Edits to a minibinder against a Trypanosomatidae autophagy-related protein

The target is an autophagy-related protein from Trypanosomatidae, with the sequence: MSAYHSSNPVEARRAECARLQAKYPGHVAVVVEAAEKAGSKVHFLALPRDATVAELEAAVRQALGTSAKKVTLAIEGSTPAVTATVGDIADACKRDDGFLYVSVRTEQAMGGIAGLCFASDSGGI

The starting minibinder is: ESFEERLEEAIEEFKEKGNTEKLEELLKKDGKVIFVQIIRSANGRIMIFFETKDGTSYVILLP

Predicted structure:
């Protein structure tokens, strides 16, 4: 569930997407979703269509200000192929507002969540 | 001169020289933007990060 998606009507989301695309022609407009951060900040990216998944990850890291060793991206519930371009991903997966929504998990959040979610391995303590 | 026009000038200086001093002027003259950074990504493309007062952030990867 994206806070940006749920907190902003579709007309506002489409207007923001159009504004970004008008300023950066040929770029894919992206919203970053950080599942472990319930902050109020909105993180937008604008990436060229031929940007790689590695470049997408770098932009996500910059937006979040993260030094985590591992960042996992999910788009429509799946990790994108390392050979894909952002443009091809957006063509398949952008939502009705024009944005590509990228979910992100960092190693810190995964470690903390894993400890909580799998506490049964600790014998029920 | 809009923030975007000033940012474009800073980007052009960064492309030519590998740095720019114009980012400090951007922050001093623009009341909406509270942080700006221009860096070169691993593939050599320029990446711009900026954050506005309302908590929105943008990362722009140039072609």
């Amino acid at each position: 569930m994206s806070a940006y998606h749920s907190s902003n009507p579709v007309e506002a989301r489409r207007a923001e997407c159009a504004r970004l695309q008008a300023k950066y022609p040929g770029h894919v407009a992206v919203v970053v979703e950080a599942a472990e951060k319930a902050g109020s900040k909105v993180h937008f990216l604008a990436l060229p269509r031929d940007a790689t998944v590695a470049e997408l990850e770098a932009a996500v890291r910059q937006a979040l200000g993260t030094s985590a060793k591992k960042v996992t991206l999910a788009i429509e519930g799946s990790t994108p192929a390392v050979t894909a371009t952002v443009g091809d991903i957006a063509d398949a997966c952008k939502r009705d507002d024009g944005f590509l929504y990228v979910s992100v998990r960092t190693e810190q959040a995964m470690g903390g969540i894993a400890g909580l979610c799998f506490a049964s391995d600790s014998g029920g303590i | 001169e809009s923030f975007e026009e000033r940012l474009e000038e800073a980007i052009e200086e960064f492309k030519e020289k590998g740095n720019t001093e114009k980012l400090e002027e951007l922050l001093k003259k623009d009341g909406k933007v509270i942080f700006v950074q221009i860096i070169r990504s691993a593939n050599g493309r320029i990446m711009i990060f900026f954050e506005t007062k309302d908590g929105t952030s943008y990362v722009i990867l140039l072609p």

All structures and effects on binding described here are computational predictions, not measurements.

The first mutant carries P63Y at the binder's C-terminus, where the proline rests against target His27. Predicted binding is unchanged, so the starting design remains the current lead. Tyr63 hydrogen-bonds to the backbone of target Gly26 and Arg49 and lies against Gly26, His27 and Pro48. Contacts made by a mobile chain end may be worth little.

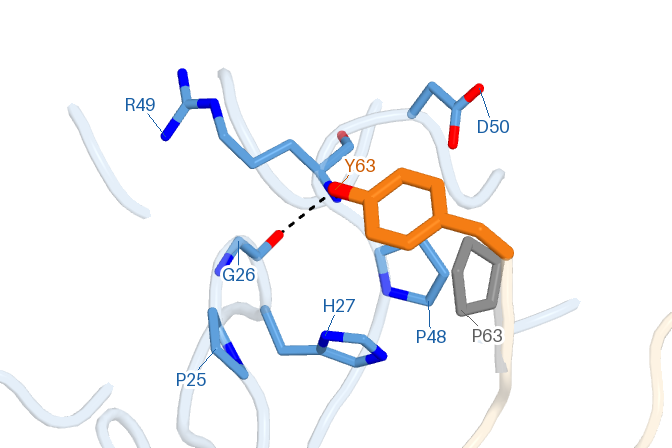
P63Y near target Gly26, His27, Pro48 and Arg49, with the old side chain gray, the new one orange and target residues blue. These views use one predicted model apiece and draw its polar contacts as dashes; the text counts only contacts that most of the models share.

Y58I and L61V both fall in the binder's third strand. Tyr58 hydrogen-bonds to target Glu16 and Arg19 and touches Leu20 and Phe44, while Leu61 sits against target Leu47, Pro48 and Glu55. The mutant ranks worse and is dropped. Ile58 retains only target Phe44, and Val61 keeps its backbone hydrogen bonds but no longer reaches target Glu55. Either shortened side chain could account for the decline.

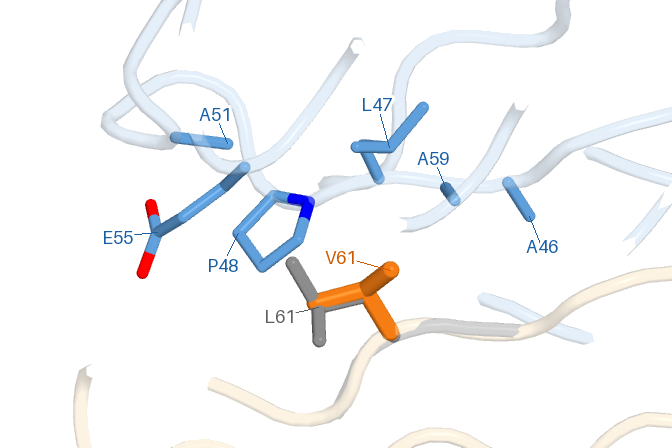
L61V among target Leu47, Pro48 and Glu55.

N43K alters a binder loop residue that hydrogen-bonds to target Glu55, and I60F a third-strand residue touching target Tyr24 and Ala46. The pair is predicted to be tolerated, but is not carried forward. Lys43 touches target Glu55 without the hydrogen bond. Phe60 exchanges target Tyr24 for Leu20, while binder Leu62 and Pro63 take up contact with that tyrosine, so gains and losses may cancel.

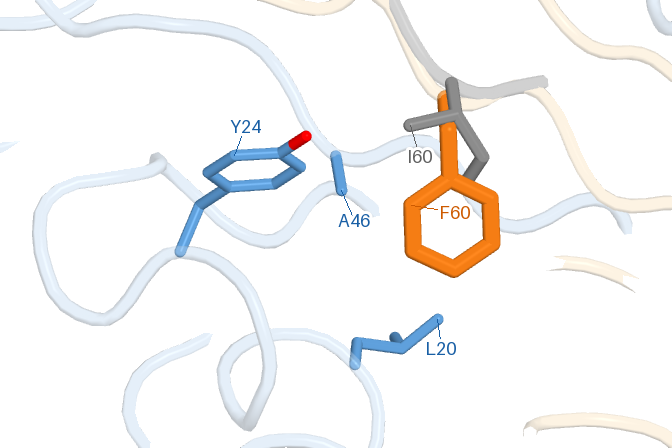
I60F beside target Leu20, Tyr24 and Ala46.

The next mutant combines E4K in the first helix with T56N and S57T in the third strand. Glu4 touches target Lys23 and Thr56 touches target Phe44. Ser57 pairs with the backbone of target Val42 and Phe44 and hydrogen-bonds to His43. This mutant outperforms the start in silico and becomes the current lead. Asn56 adds a hydrogen bond to the target Val42 backbone, and Thr57 keeps the serine's bonds. Lys4 has no stable target contact, but binder Phe3 now meets target Lys23 and Tyr24, and binder Leu7 also reaches that tyrosine. This comparison alone cannot separate the helix's contribution from the strand's.

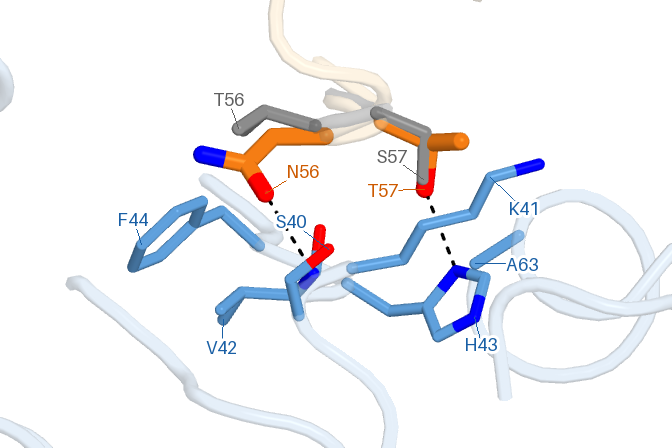
S57T and T56N along target Val42, His43 and Phe44.

N56Y, T57I and L61W replace the two polar binder residues facing target Val42 to Phe44 and the leucine beside target Leu47, Pro48 and Glu55. The modelled interface deteriorates, and the current lead stays. Tyr56 and Ile57 lack the side-chain hydrogen bonds to target Val42 and His43, and Trp61 leaves target Pro48 for Ala58 and Ala59. Binder Met47 and Phe49 lose target Ala59 and Gln62 respectively. The indole may crowd the second strand, though no single edit can be blamed.

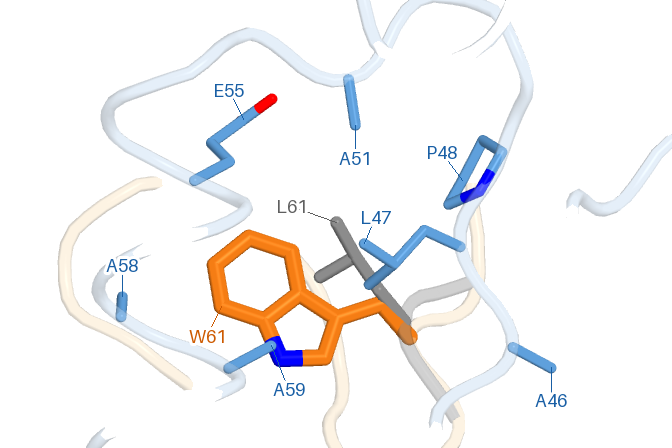
L61W among target Leu47, Glu55, Ala58 and Ala59.

I60W, on its own, enlarges the binder residue that lies against target Tyr24 and Ala46. Predicted binding is reduced and the edit is discarded. Trp60 gains a hydrogen bond to target His27 but gives up Ala46, and binder Phe3 and Leu7 both come away from target Tyr24. Phenylalanine is tolerated here in an earlier background, so the trouble is probably the indole's greater bulk or its interference with the first helix.

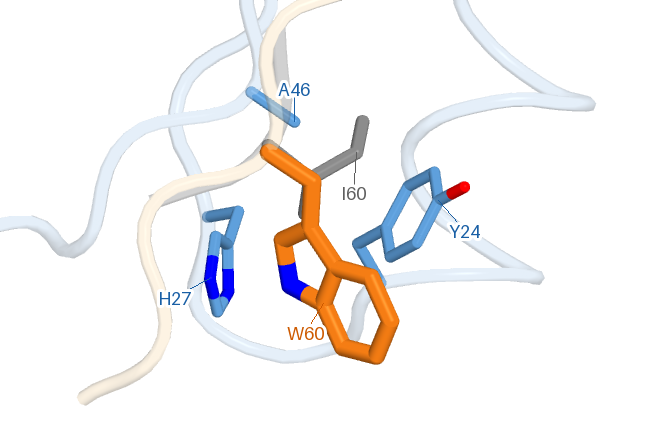
I60W beside target Tyr24, His27 and Ala46.

K32N changes a binder loop residue with no lasting target contact. It comes with V59T, where the valine pairs with the backbone of target Phe44 and Ala46 and nestles among Leu45, Ala59, Gln62 and Ala63. The mutant ranks level with the current lead and is not adopted. Thr59 keeps all these partners except target Ala63, presumably because threonine has nearly the same branched shape as valine.

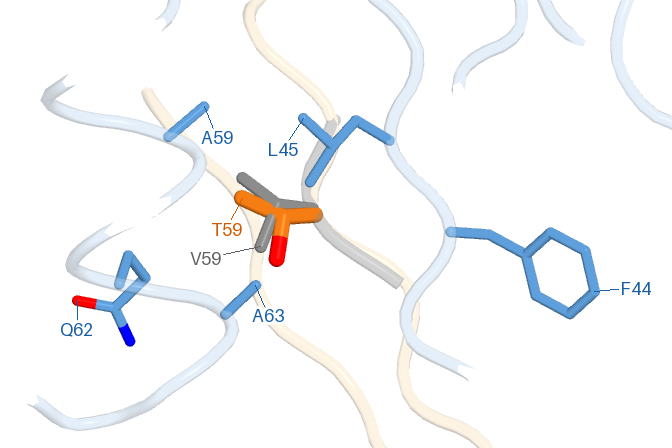
V59T among target Leu45, Ala59, Gln62 and Ala63.

D30Q replaces a binder loop aspartate that only grazes target Lys23. The edit is predicted to be damaging and is left behind. Gln30 does form a hydrogen bond to that lysine, but removing a negative charge near a positive side chain may cost more than the neutral bond returns.

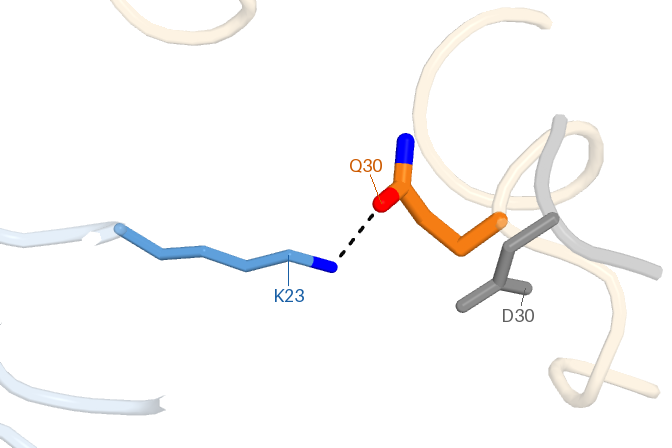
D30Q next to target Lys23.

N56T and T57S restore the starting residues where binder Asn56 hydrogen-bonds to the target Val42 backbone and Thr57 to target His43. Predicted binding holds steady, and the current lead is retained. Thr56 loses the asparagine's bond, Ser57 keeps its bonds, and binder Glu51 regains a salt bridge to target Lys41. This mutant differs from the start only by E4K, which points to that edit as the main source of the earlier gain, perhaps by letting the first helix settle against target Tyr24.

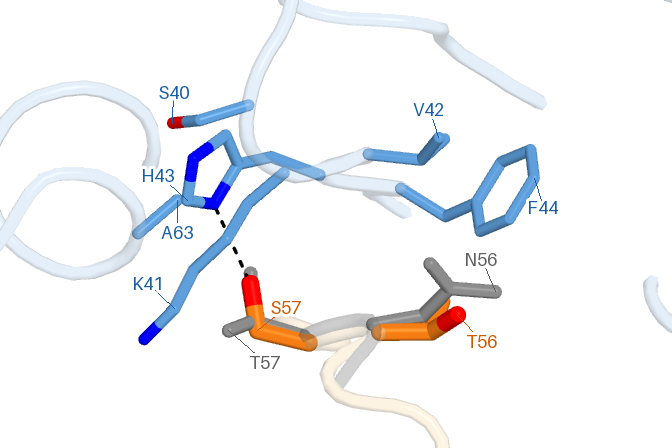
T57S and N56T along target Lys41 to Phe44.

F3L, L61A and L62F are made together. Phe3 touches target Lys23 and Tyr24, Leu61 meets target Leu47, Pro48 and Glu55, and Leu62 only brushes target His27 and Pro48. The combination underperforms in silico and is rejected. Phe62 gains contact with target Tyr24 and His27, but Leu3 disengages, Ala61 keeps only its backbone bonds, and binder Asn56 loses target Val42. The lost hydrophobic packing probably outweighs what the new ring adds.

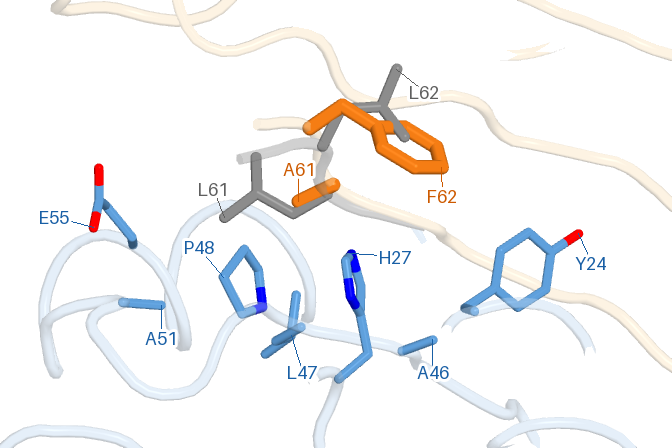
L61A and L62F near target Tyr24, His27, Leu47 and Pro48.

E1Q changes the binder's first residue, which has no regular target partner, and F49Y changes a second-strand ring lying against target Gln62. Predicted binding is improved, and both edits enter the current lead. Tyr49 touches the same glutamine and Gln1 remains free of the target, so the contacts do not explain the gain or show which edit supplies it.

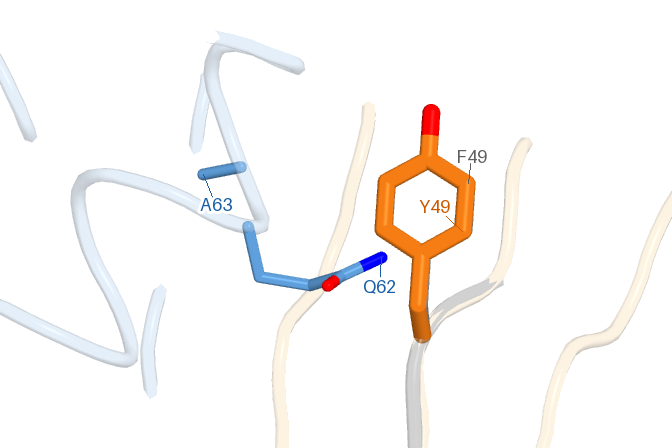
F49Y beside target Gln62 and Ala63.

V59T is now tried alone, at the binder valine surrounded by target Leu45, Ala59, Gln62 and Ala63. The ranking is about the same, so the current lead keeps valine. Thr59 again loses target Ala63, which binder Tyr49 now touches. The backbone pairing is intact, consistent with shape mattering more than polarity here.

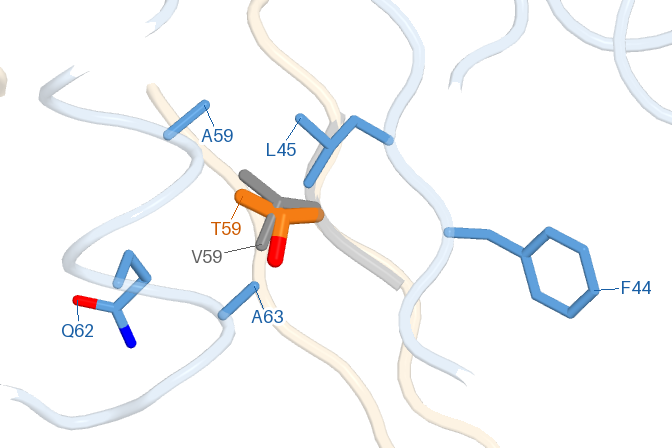
V59T facing target Leu45, Ala59, Gln62 and Ala63.

Another mutant pairs V59T, at that same valine, with K29E, at a second-helix lysine with no persistent target contact. It ranks better, and both edits are carried forward. Thr59 keeps its backbone bonds and touches target Ala59 and Gln62, binder Tyr49 reaches target Ala63, and Glu29 finds no stable partner. Since V59T alone makes no clear difference, the gain likely comes from K29E or the combination. Long-range attraction to target Arg19 and Lys23 is possible, but no contact demonstrates it.

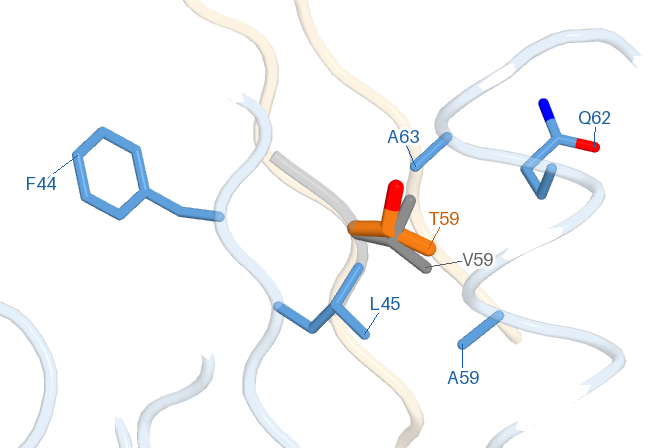
V59T with target Phe44, Leu45, Ala59 and Gln62.

I11A trims a residue in the binder's first helix that does not consistently touch the target. The edit is predicted to be advantageous and joins the current lead. Ala11 makes no stable contact either, so the interface offers no direct explanation, although a smaller side chain could change how the helix sits within the binder.

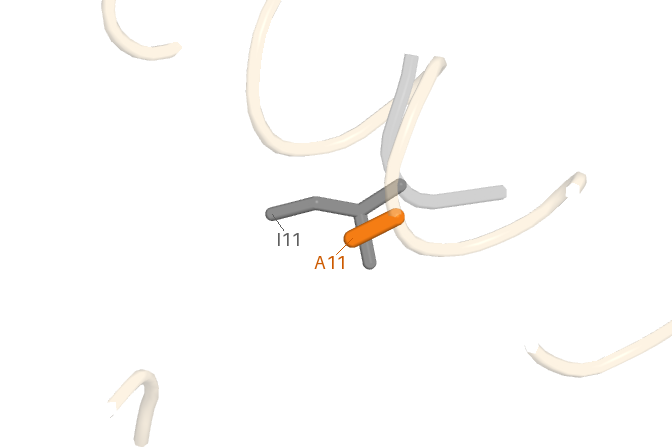
I11A, with no target residue close enough to be drawn.

N56T and T57S return in this new background, where Asn56 hydrogen-bonds to the target Val42 backbone and Thr57 touches target Lys41 and bonds to His43. Predicted binding is unchanged, as is the current lead. The asparagine's bond and the threonine's lysine contact disappear, while binder Glu51 forms a salt bridge to target Lys41. That bridge may compensate, or the preserved backbone pairing may be what counts.

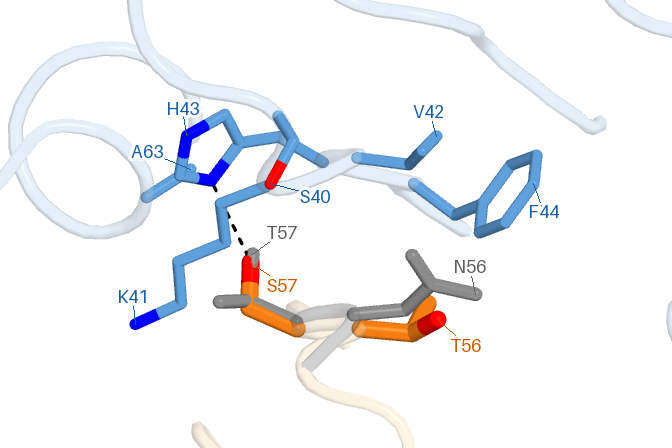
T57S and N56T opposite target Lys41, Val42, His43 and Phe44.

F3Y adds a hydroxyl to the binder ring on target Lys23 and Tyr24, and D30Y replaces the aspartate at the fringe of target Lys23. The mutant ranks worse and is set aside. Tyr30 hydrogen-bonds to target Glu16 and, through its backbone, to Arg19, and it lies across Arg19, Leu20 and Lys23. However, binder Tyr58 loses its bond to target Arg19, and Tyr3 no longer touches target Tyr24. Either edit could be responsible, though the loss of negative charge echoes D30Q.

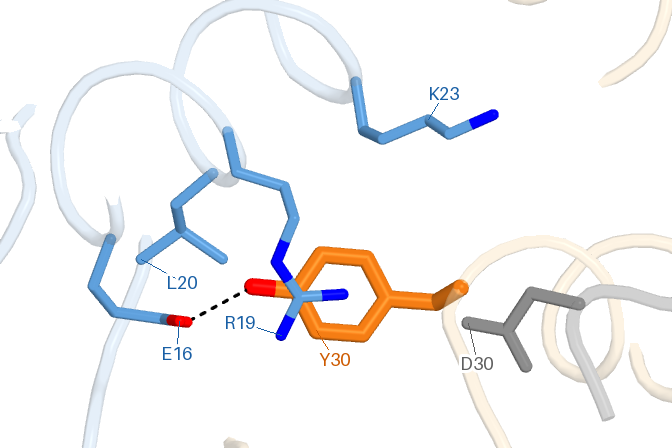
D30Y near target Glu16, Arg19, Leu20 and Lys23, with the old binder laid onto the new pose.

N56S and T57N put other polar side chains at the binder positions running along target Lys41 to Phe44. The edits are predicted to be tolerated but bring no gain and are not kept. Ser56 touches only target Phe44, while Asn57 preserves the backbone pairing and the hydrogen bond to target His43. This stretch appears to accept several small polar residues.

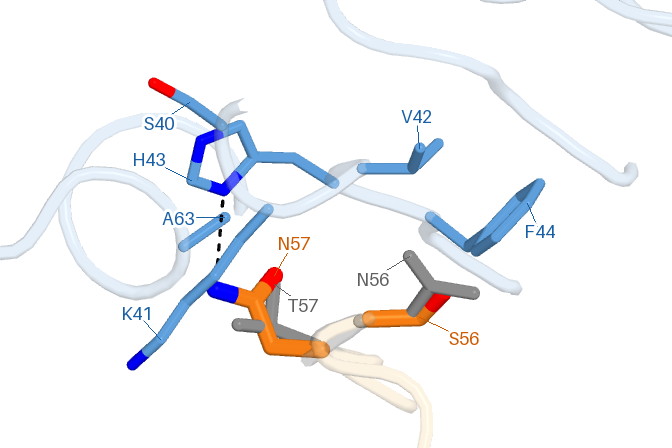
T57N and N56S along target Val42, His43 and Phe44.

The best design overall carries E1Q, E4K, I11A, K29E, F49Y, T56N, S57T and V59T. It ranks far better than the start, and its interface is predicted with confidence. Its sequence is: QSFKERLEEAAEEFKEKGNTEKLEELLKEDGKVIFVQIIRSANGRIMIYFETKDGNTYTILLP

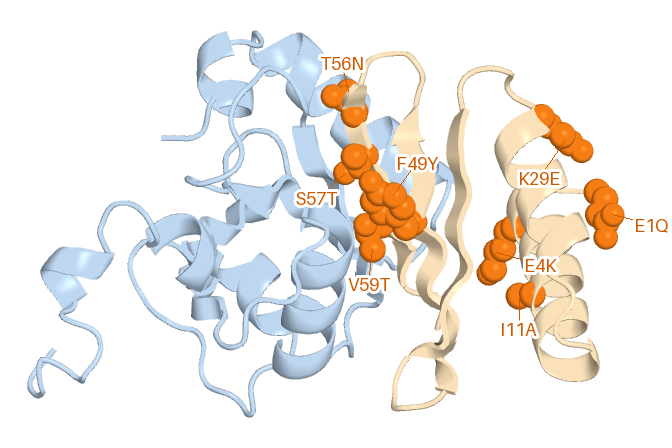
The final complex, with the target pale blue, the binder pale orange and side chains that differ from the start as orange spheres.

The predictions favor a binder strand that pairs with the backbone of target Val42, Phe44 and Ala46 through binder positions 57, 59 and 61. Small polar residues suit positions 56 and 57, with the latter hydrogen-bonding to target His43. Tyrosine at 58 reaches target Glu16 and Arg19 while covering Leu20 and Phe44. Position 59 takes valine or threonine, isoleucine fits at 60, and leucine at 61 fills the space by target Leu47 and Pro48.

Around that strand, the favored model places binder Phe3 and Leu7 on target Tyr24, and binder Gln37, Ile39, Met47 and Tyr49 around target Gln62. Binder Arg45 forms salt bridges to target Asp50 and Glu55, and binder Asn43 also bonds to that glutamate. Acidic residues appear preferred at binder positions 29 and 30, and edits outside the contact surface can improve predicted binding.

The predictions argue against tryptophan at binder position 60 and against replacing Asp30. Mutants that alter binder Phe3, Tyr58 or Leu61 also rank worse, though always with other edits present. Above all, they disfavor larger side chains whose new contacts come at the expense of the packing and hydrogen bonds their neighbors already make.